The starting design was a 123-residue nanobody set against a cupin from Enterobacteriaceae. Every structure here was computed, and every effect on binding is a prediction from the modelled interface, not a measurement.

Target: MEINSVYRIAAGLEQVWQSRVLGAVGNSAIKVIKMGGEGIAAEAHDDFDELLLVLEGALPLVIDGRRFNLAAGDYCFVPKGAVHHVPAGSFGTLLLVDIRDAPLD

Starting nanobody: QVQLQESGGGLVQAGGSLRLSCAASGQTSILGRMGWFRQAPGKEREFVALIKLKNDKTYYADSVQGRFTISRDNAETTVYLQMNSLKPEDTAVYYCAATDKRYRGMSGYYPYWGQGTQVTVSS

Predicted starting complex, target first:
């Protein structure tokens, strides 16, 4: 058992929106992401649900055409199949929970 | 790394068809999904279609469902967008984009983009 810092791990990521797996609980994978840049382009789908939790910073998020602004401590679930994207202006550290063994690709 | 090159754009009358191609070169084995996005003047870039390279599963924006078909060559990393029943509102620069299966985050992160090809649909 080791104690680790998600902030140190995120700071070490070379690219924004690159994820690092922190661990797994059952069939769920827990990942950390450094946010930033131009965000994420809209896309029509996923095959699994995602939990997004902002640990630090801000996440502008559009889901099914509805705009949300998440600050540190905010979370939301993105159900599979929901069209979502991240506009420019995100920054900080995002915790992501999705399925354990599934790269989408 | 990976380079994407679109081709097949042009001018077409409403009701017509065009087929766009996107050829990927370089380290194409790292690609997870390839897709098409478009941007009309003064509007945000929007998703059009994608195909998962692992299993050829496809997804479409509501605005093009039933009119556009994304496909790929099984032997090469080339993706096509067949656009039928074109409308003036389909006028845009169309971009090919691809995900990198090594650098996954939230769905929809596309680090690789082509330079775009213009599609103009006259009324």
């Amino acid at each position: 058992m080791e104690i680790n810092s998600v902030y140190r791990i995120a700071a070490g990521l070379e690219q924004v929106w690159q994820s690092r797996v922190l661990g797994a609980v059952g069939n769920s994978a827990i990942k950390v992401i450094k946010m930033g840049g131009e965000g994420i382009a809209a896309e029509a789908h996923d095959d699994f649900d995602e939990l997004l939790l902002v640990l630090e910073g801000a996440l502008p998020l559009v889901i099914d055409g509805r705009r949300f602004n998440l600050a540190a401590g905010d979370y939301c679930f993105v159900p599979k199949g929901a069209v979502h994207h991240v506009p420019a202006g995100s920054f900080g550290t995002l915790l992501l929970v999705d399925i354990r063994d599934a790269p989408l690709d | 790394q990976v380079q994407l090159q679109e081709s097949g754009g042009g001018l077409v009358q409403a009701g017509g068809s065009l087929r766009l191609s996107c050829a990927a070169s370089g380290q194409t084995s790292i690609l997870g999904r390839m897709g098409w996005f478009r941007q009309a003047p003064g509007k945000e870039r929007e998703f059009v279609a994608l195909i998962k390279l692992k299993n050829d599963k496809t997804y479409y924006a509501d605005s093009v469902q039933g009119r556009f078909t994304i496909s790929r060559d099984n032997a090469e990393t080339t993706v096509y967008l067949q656009m039928n029943s074109l409308k003036p509102e389909d006028t845009a620069v169309y971009y090919c984009a691809a995900t990198d299966k090594r650098y996954r985050g939230m769905s929809g992160y596309y680090p690789y983009w082509g330079q775009g090809t213009q599609v103009t649909v006259s009324s």

Numbering runs sequentially along each chain, without an antibody scheme. The nanobody lay along an acidic stretch of the target, with CDR1's R33 salt-bridging to E43 and D105 and CDR2's K57 to D47. From CDR3, M106 packed against target W17, I40 and L52, while G108 made a main-chain hydrogen bond with target A41. Each round's swaps were made on the template, the best design up to then.

## Round 1: G105V

With G105V in CDR3, the target was predicted to be engaged about as well as before. Glycine had only grazed target W17 and S19. Valine packed on W17 and Q18, apparently to little benefit, and was not kept.

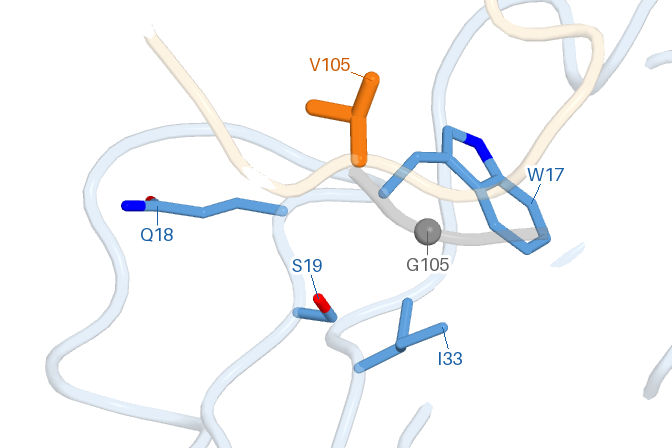
G105V beside target W17, Q18, S19 and I33, with the old side chain gray, the new one orange and target residues blue. Only one of the repeated predictions is pictured each time, with dashes for its possible hydrogen bonds; the discussion ignores those that don't recur across predictions.

## Round 2: R33K, K52S, K54R

The R33K, K52S, K54R variant showed greatly improved predicted binding and became the template. The pose shifted, with K33 keeping the salt bridges to target E43 and D105 and adding a hydrogen bond to A44's backbone. In CDR2, S52 hydrogen-bonded to target D105, while R54 bridged D47 and D105 and packed on P103; both lysines had been nearly idle. Gathering donors around these carboxylates plausibly helped, though no single swap could be credited.

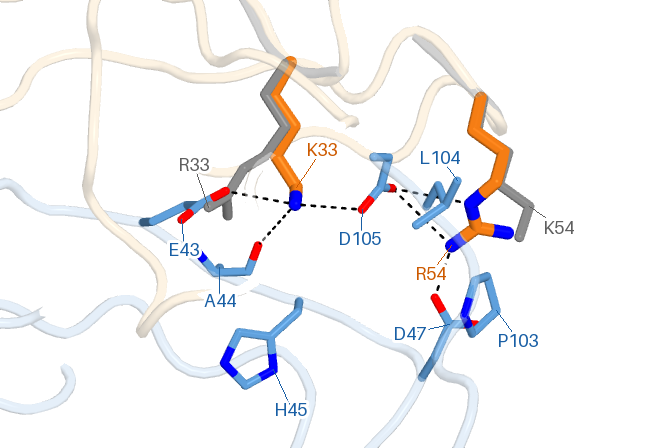
R33K and K54R near target E43, A44, D47, P103 and D105, with the old binder laid onto the new pose.

## Round 3: K33Y

K33Y was dropped, being predicted to bind far worse. Tyrosine hydrogen-bonded to target A44 and D46 but gave up the salt bridges to E43 and D105, and the binder's S52 let go of D105 too. A neutral ring was probably a poor substitute for a cation among these acids.

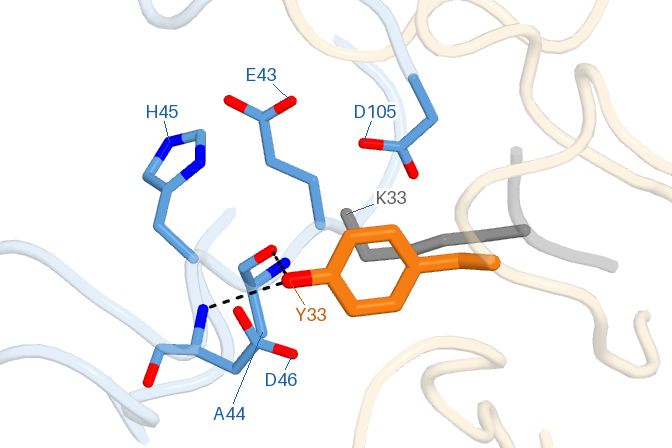
K33Y with target E43, A44, H45, D46 and D105.

## Round 4: Y109R

Y109R, in CDR3, was predicted to leave a poorer binder and was discarded. Tyrosine had only brushed target E43, and arginine merely skimmed Q15, Q18 and E43. Farther off, the binder's K33 and S52 lost their hold on target D105, which the local contacts did not explain.

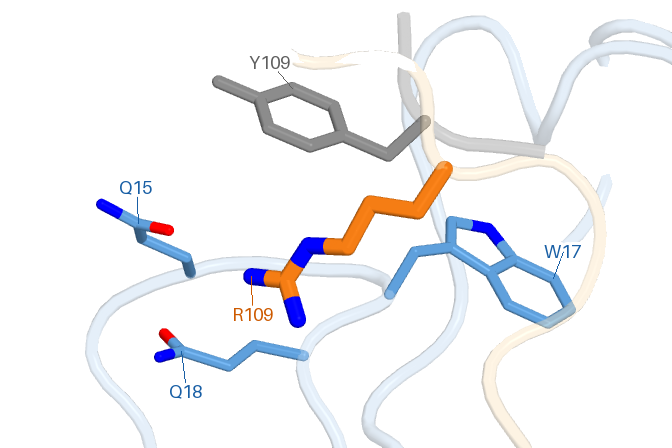
Y109R near target Q15, W17 and Q18.

## Round 5: R54F, K101R, R104K

The combination R54F, K101R and R104K was classed as strongly affinity-reducing in the prediction and rejected. No reliable pose emerged. Phenylalanine could not reproduce R54's salt bridges to target D47 and D105, making it the likeliest culprit, although the conservative CDR3 swaps also affected residues in contact with the target.

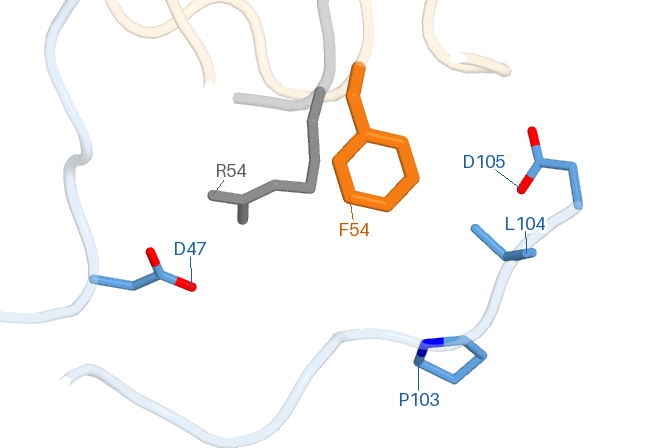
R54F with target D47, P103, L104 and D105.

## Round 6: Y59I, S107E, G108R

With Y59I, S107E and G108R in place, modelled engagement was far worse, the placement was uncertain, and the template stood. Y59 had packed on target A44, D46 and G81. Glutamate at 107 put a negative charge where serine had touched target E43, and arginine may have crowded G108's close main-chain approach to A41.

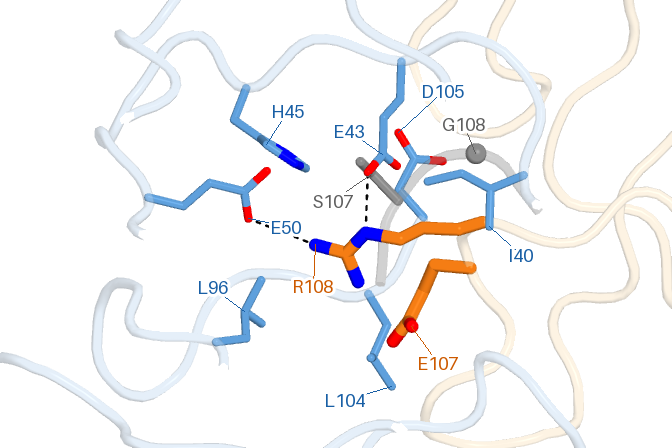
G108R and S107E amid target I40, E43, H45, E50 and D105.

## Round 7: G32Y

The G32Y variant showed sharply reduced predicted binding and was set aside. This CDR1 glycine had scarcely met target D105, and tyrosine only grazed D47 and F48. The pose moved and neighboring K33 lost its salt bridge to D105, suggesting little room for a ring.

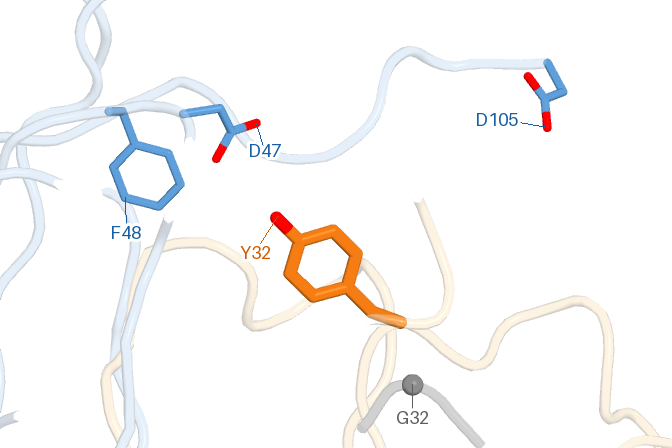
G32Y near target D47, F48 and D105.

## Round 8: G32D, Y103K, Y110F

G32D with Y103K and Y110F was predicted to bind far worse and was dropped. Without a trustworthy pose, only the old contacts offered clues. Both tyrosines had hydrogen-bonded to the target's backbone, Y103 at W17 and Y110 at A42, and phenylalanine lacks the hydroxyl. Aspartate at 32 may also have repelled target D105.

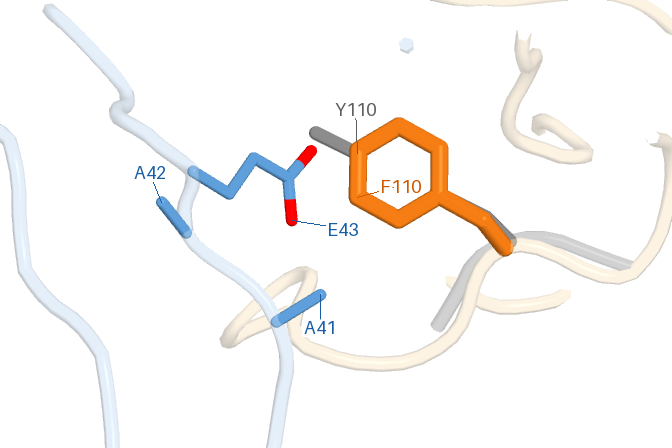
Y110F by target A41, A42 and E43, with the variant laid onto the earlier design's pose.

## Round 9: S52R, R54K, S107T

Together, S52R, R54K and S107T were predicted to make a much poorer binder, with no dependable pose, and were not kept. S52 and R54 had both held target D105, while S107 hydrogen-bonded to H84. Extra positive charge did not suffice, perhaps because side-chain size and geometry mattered around D105.

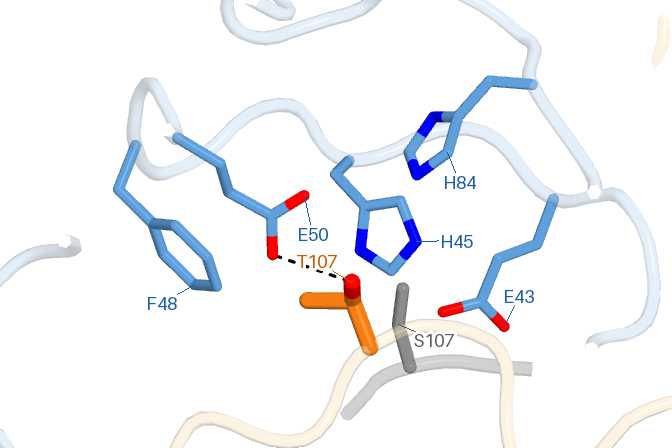
S107T with target E43, H45, F48, E50 and H84.

## Round 10: K33R, M106F, S107D

The set K33R, M106F and S107D came out as affinity-reducing in the model and was rejected. F106 packed widely, against target W17, I40, L52 and L96 among others. But R33 held target E43 without D105, D107 moved from E43 over to S19, and G108 lost its main-chain bonds. The extra packing apparently could not cover those losses.

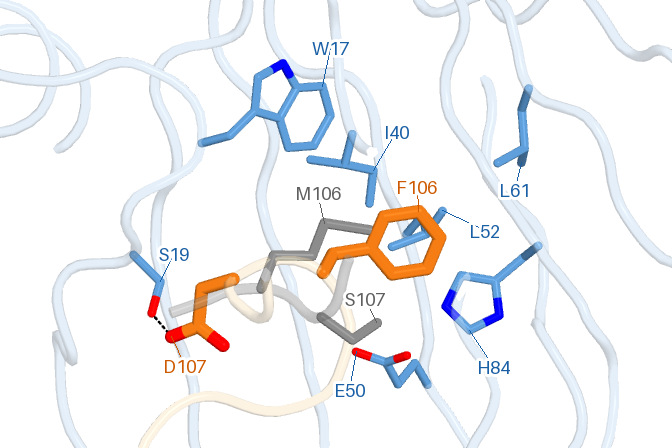
M106F and S107D among target W17, S19, I40, E50, L52 and H84.

## Round 11: M106F, S107K

With M106F and S107K, the target was predicted to be engaged better, and the pair joined the template. F106 kept methionine's main-chain bond to target W17 and its hydrophobic contacts, adding H84 and L96. K107 lay along target E43 and H45, plausibly suiting that acidic surface. Since F106 was common to both rounds, the previous loss probably owed more to R33 or D107.

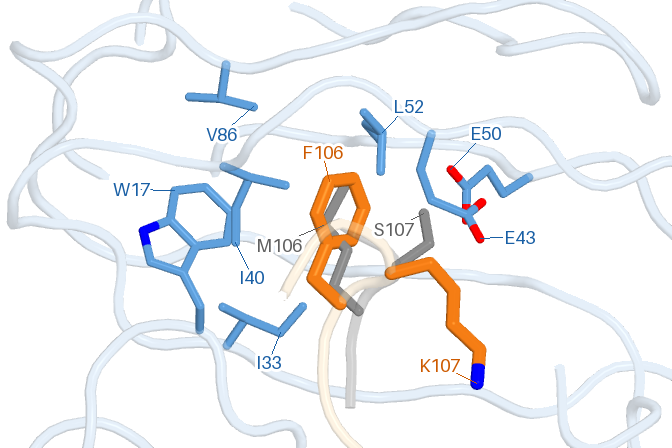
M106F and S107K among target W17, I33, I40, E43, E50 and L52.

## Round 12: Y103F, R104N, Y110M

The Y103F, R104N, Y110M variant showed much weaker predicted binding and was discarded. N104 still bonded to target S19, and F103 and M110 still packed, on W17 and A41 respectively. However, both tyrosines' hydrogen bonds to the target backbone disappeared, hinting that their hydroxyls mattered.

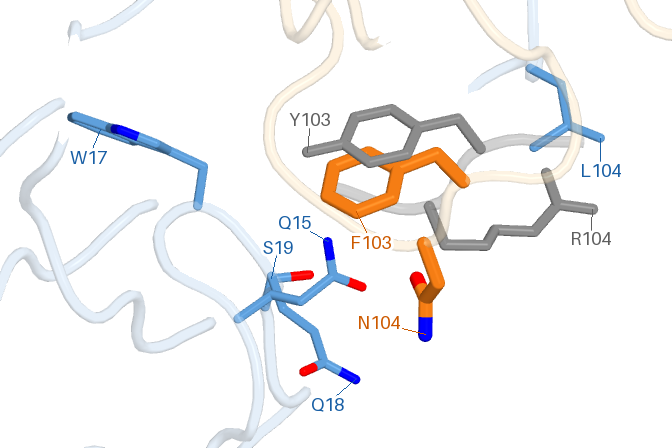
Y103F and R104N near target Q15, W17, Q18, S19 and L104.

## Round 13: Y59W

Y59W, in CDR2, was predicted to bind worse and was dropped. Tryptophan kept tyrosine's packing on target A44 and D46, added H45 and V83, and hydrogen-bonded to G81's backbone. The contacts gave no reason for the loss.

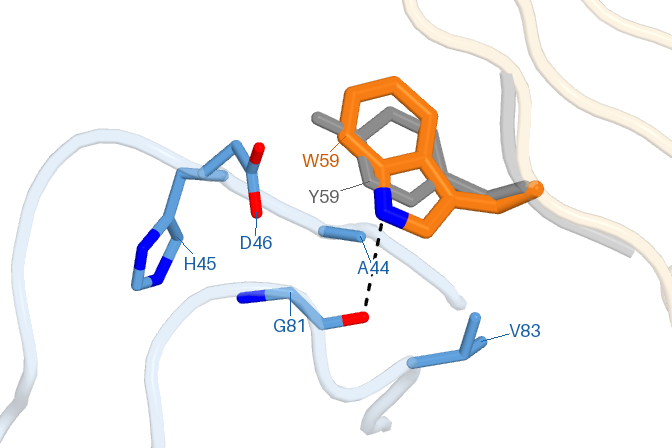
Y59W against target A44, H45, D46, G81 and V83.

## Round 14: S52N

S52N was predicted to leave a far poorer binder, so serine stayed. Asparagine lost the hydrogen bond to target D105, and the binder's R54 came off P103. The short hydroxyl seemed to fit where a longer amide did not.

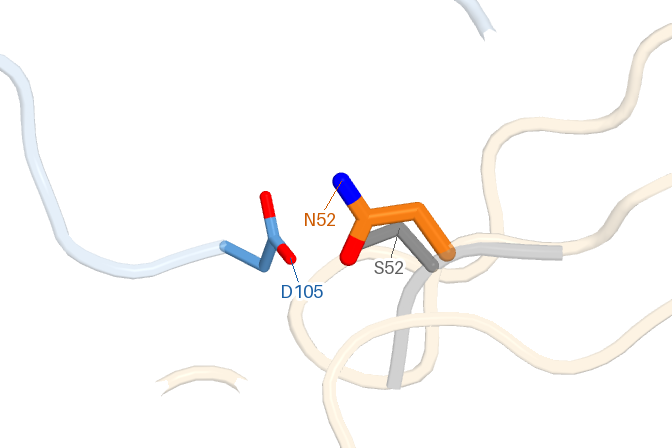
S52N beside target D105.

## Round 15: R54K, K57N, G108K

R54K, K57N and G108K together were computed to be strongly affinity-reducing and were rejected. In a shifted pose, K54 kept the salt bridge to target D47 but not D105, N57 lost lysine's bridge to D46, and K108 gave up the main-chain bond to A41. Several anchors went at once, so blame could not be divided.

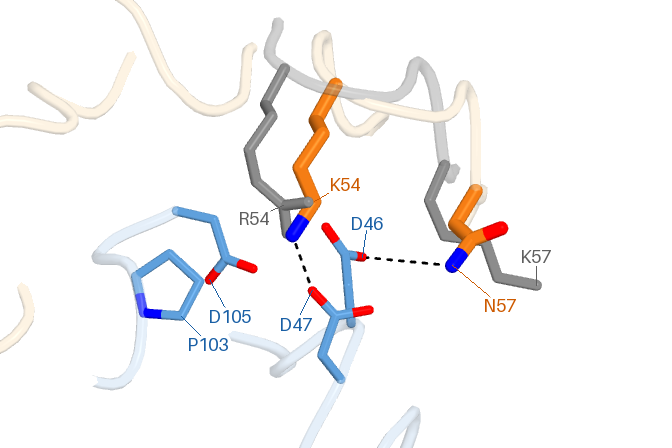
R54K and K57N with target D46, D47, P103 and D105.

## Round 16: R104Y, K107D

With R104Y and K107D in place, predicted engagement was far worse, no pose was convincing, and the template stood. R104 had bonded to target S19, and K107 had rested on E43 and H45. Reversing the charge beside E43 was the likelier problem, though it was not isolated.

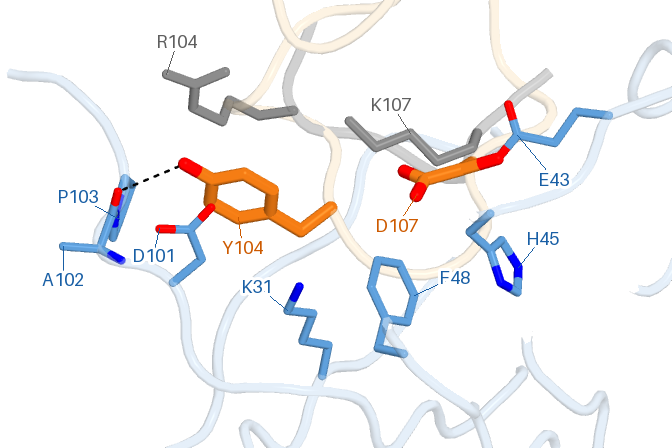
K107D and R104Y with target K31, E43, H45, F48 and D101.

## Round 17: G105T

The G105T variant showed improved predicted binding and was kept. Where glycine had made only glancing contact, threonine hydrogen-bonded to target Q18 and paired its backbone with S19. The loop rearranged: F106 moved onto target Q15 and Q18, while K107 took over the packing on W17, I33 and I40 and salt-bridged to E43 and E50. The binder's K33 released E43. Similarly shaped valine had gained nothing, so the hydroxyl may have mattered, although valine was tried on an earlier template.

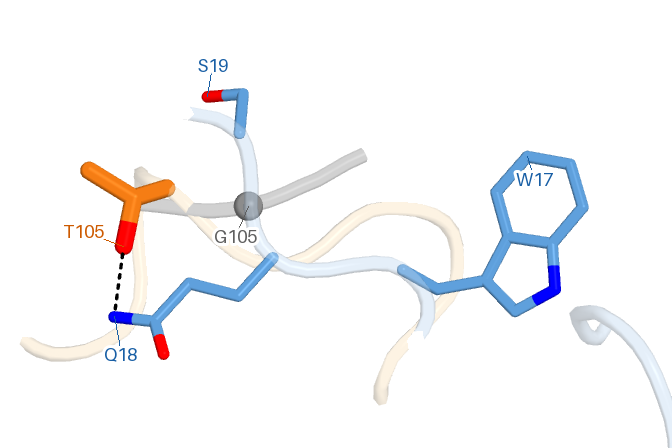
G105T with target W17, Q18 and S19.

## What the target wants

The best design carried R33K, K52S, K54R, G105T, M106F and S107K. Its interface was confidently modelled, and it was predicted to bind far better than the start.

Final nanobody: QVQLQESGGGLVQAGGSLRLSCAASGQTSILGKMGWFRQAPGKEREFVALISLRNDKTYYADSVQGRFTISRDNAETTVYLQMNSLKPEDTAVYYCAATDKRYRTFKGYYPYWGQGTQVTVSS

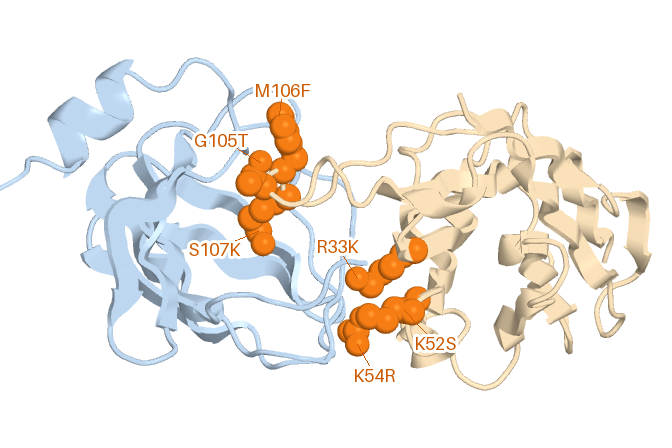
The whole final complex, target pale blue and binder pale orange, with side chains that differ from the start as orange spheres.

The predictions favored a precise set of donors around target D47 and D105: lysine at binder position 33, a small hydroxyl at 52 and arginine at 54. In CDR3 they favored threonine at 105 against target Q18 and S19, followed by phenylalanine at 106 and lysine at 107, a pair that arrived together. That lysine ended up with its aliphatic stem on hydrophobic residues and its charge between target E43 and E50. Keeping G108 and Y110 preserved hydrogen bonds to the target backbone at A41 and A42.

The predictions disfavored tyrosine at binder positions 32 and 33, asparagine at 52, tryptophan at 59 and arginine at 109. Acids at 107, long side chains at 108 and the loss of tyrosine at 103 or 110 also fared poorly, though only ever alongside other swaps. Well-placed charges and hydrogen bonds appeared to count for more than added contact alone.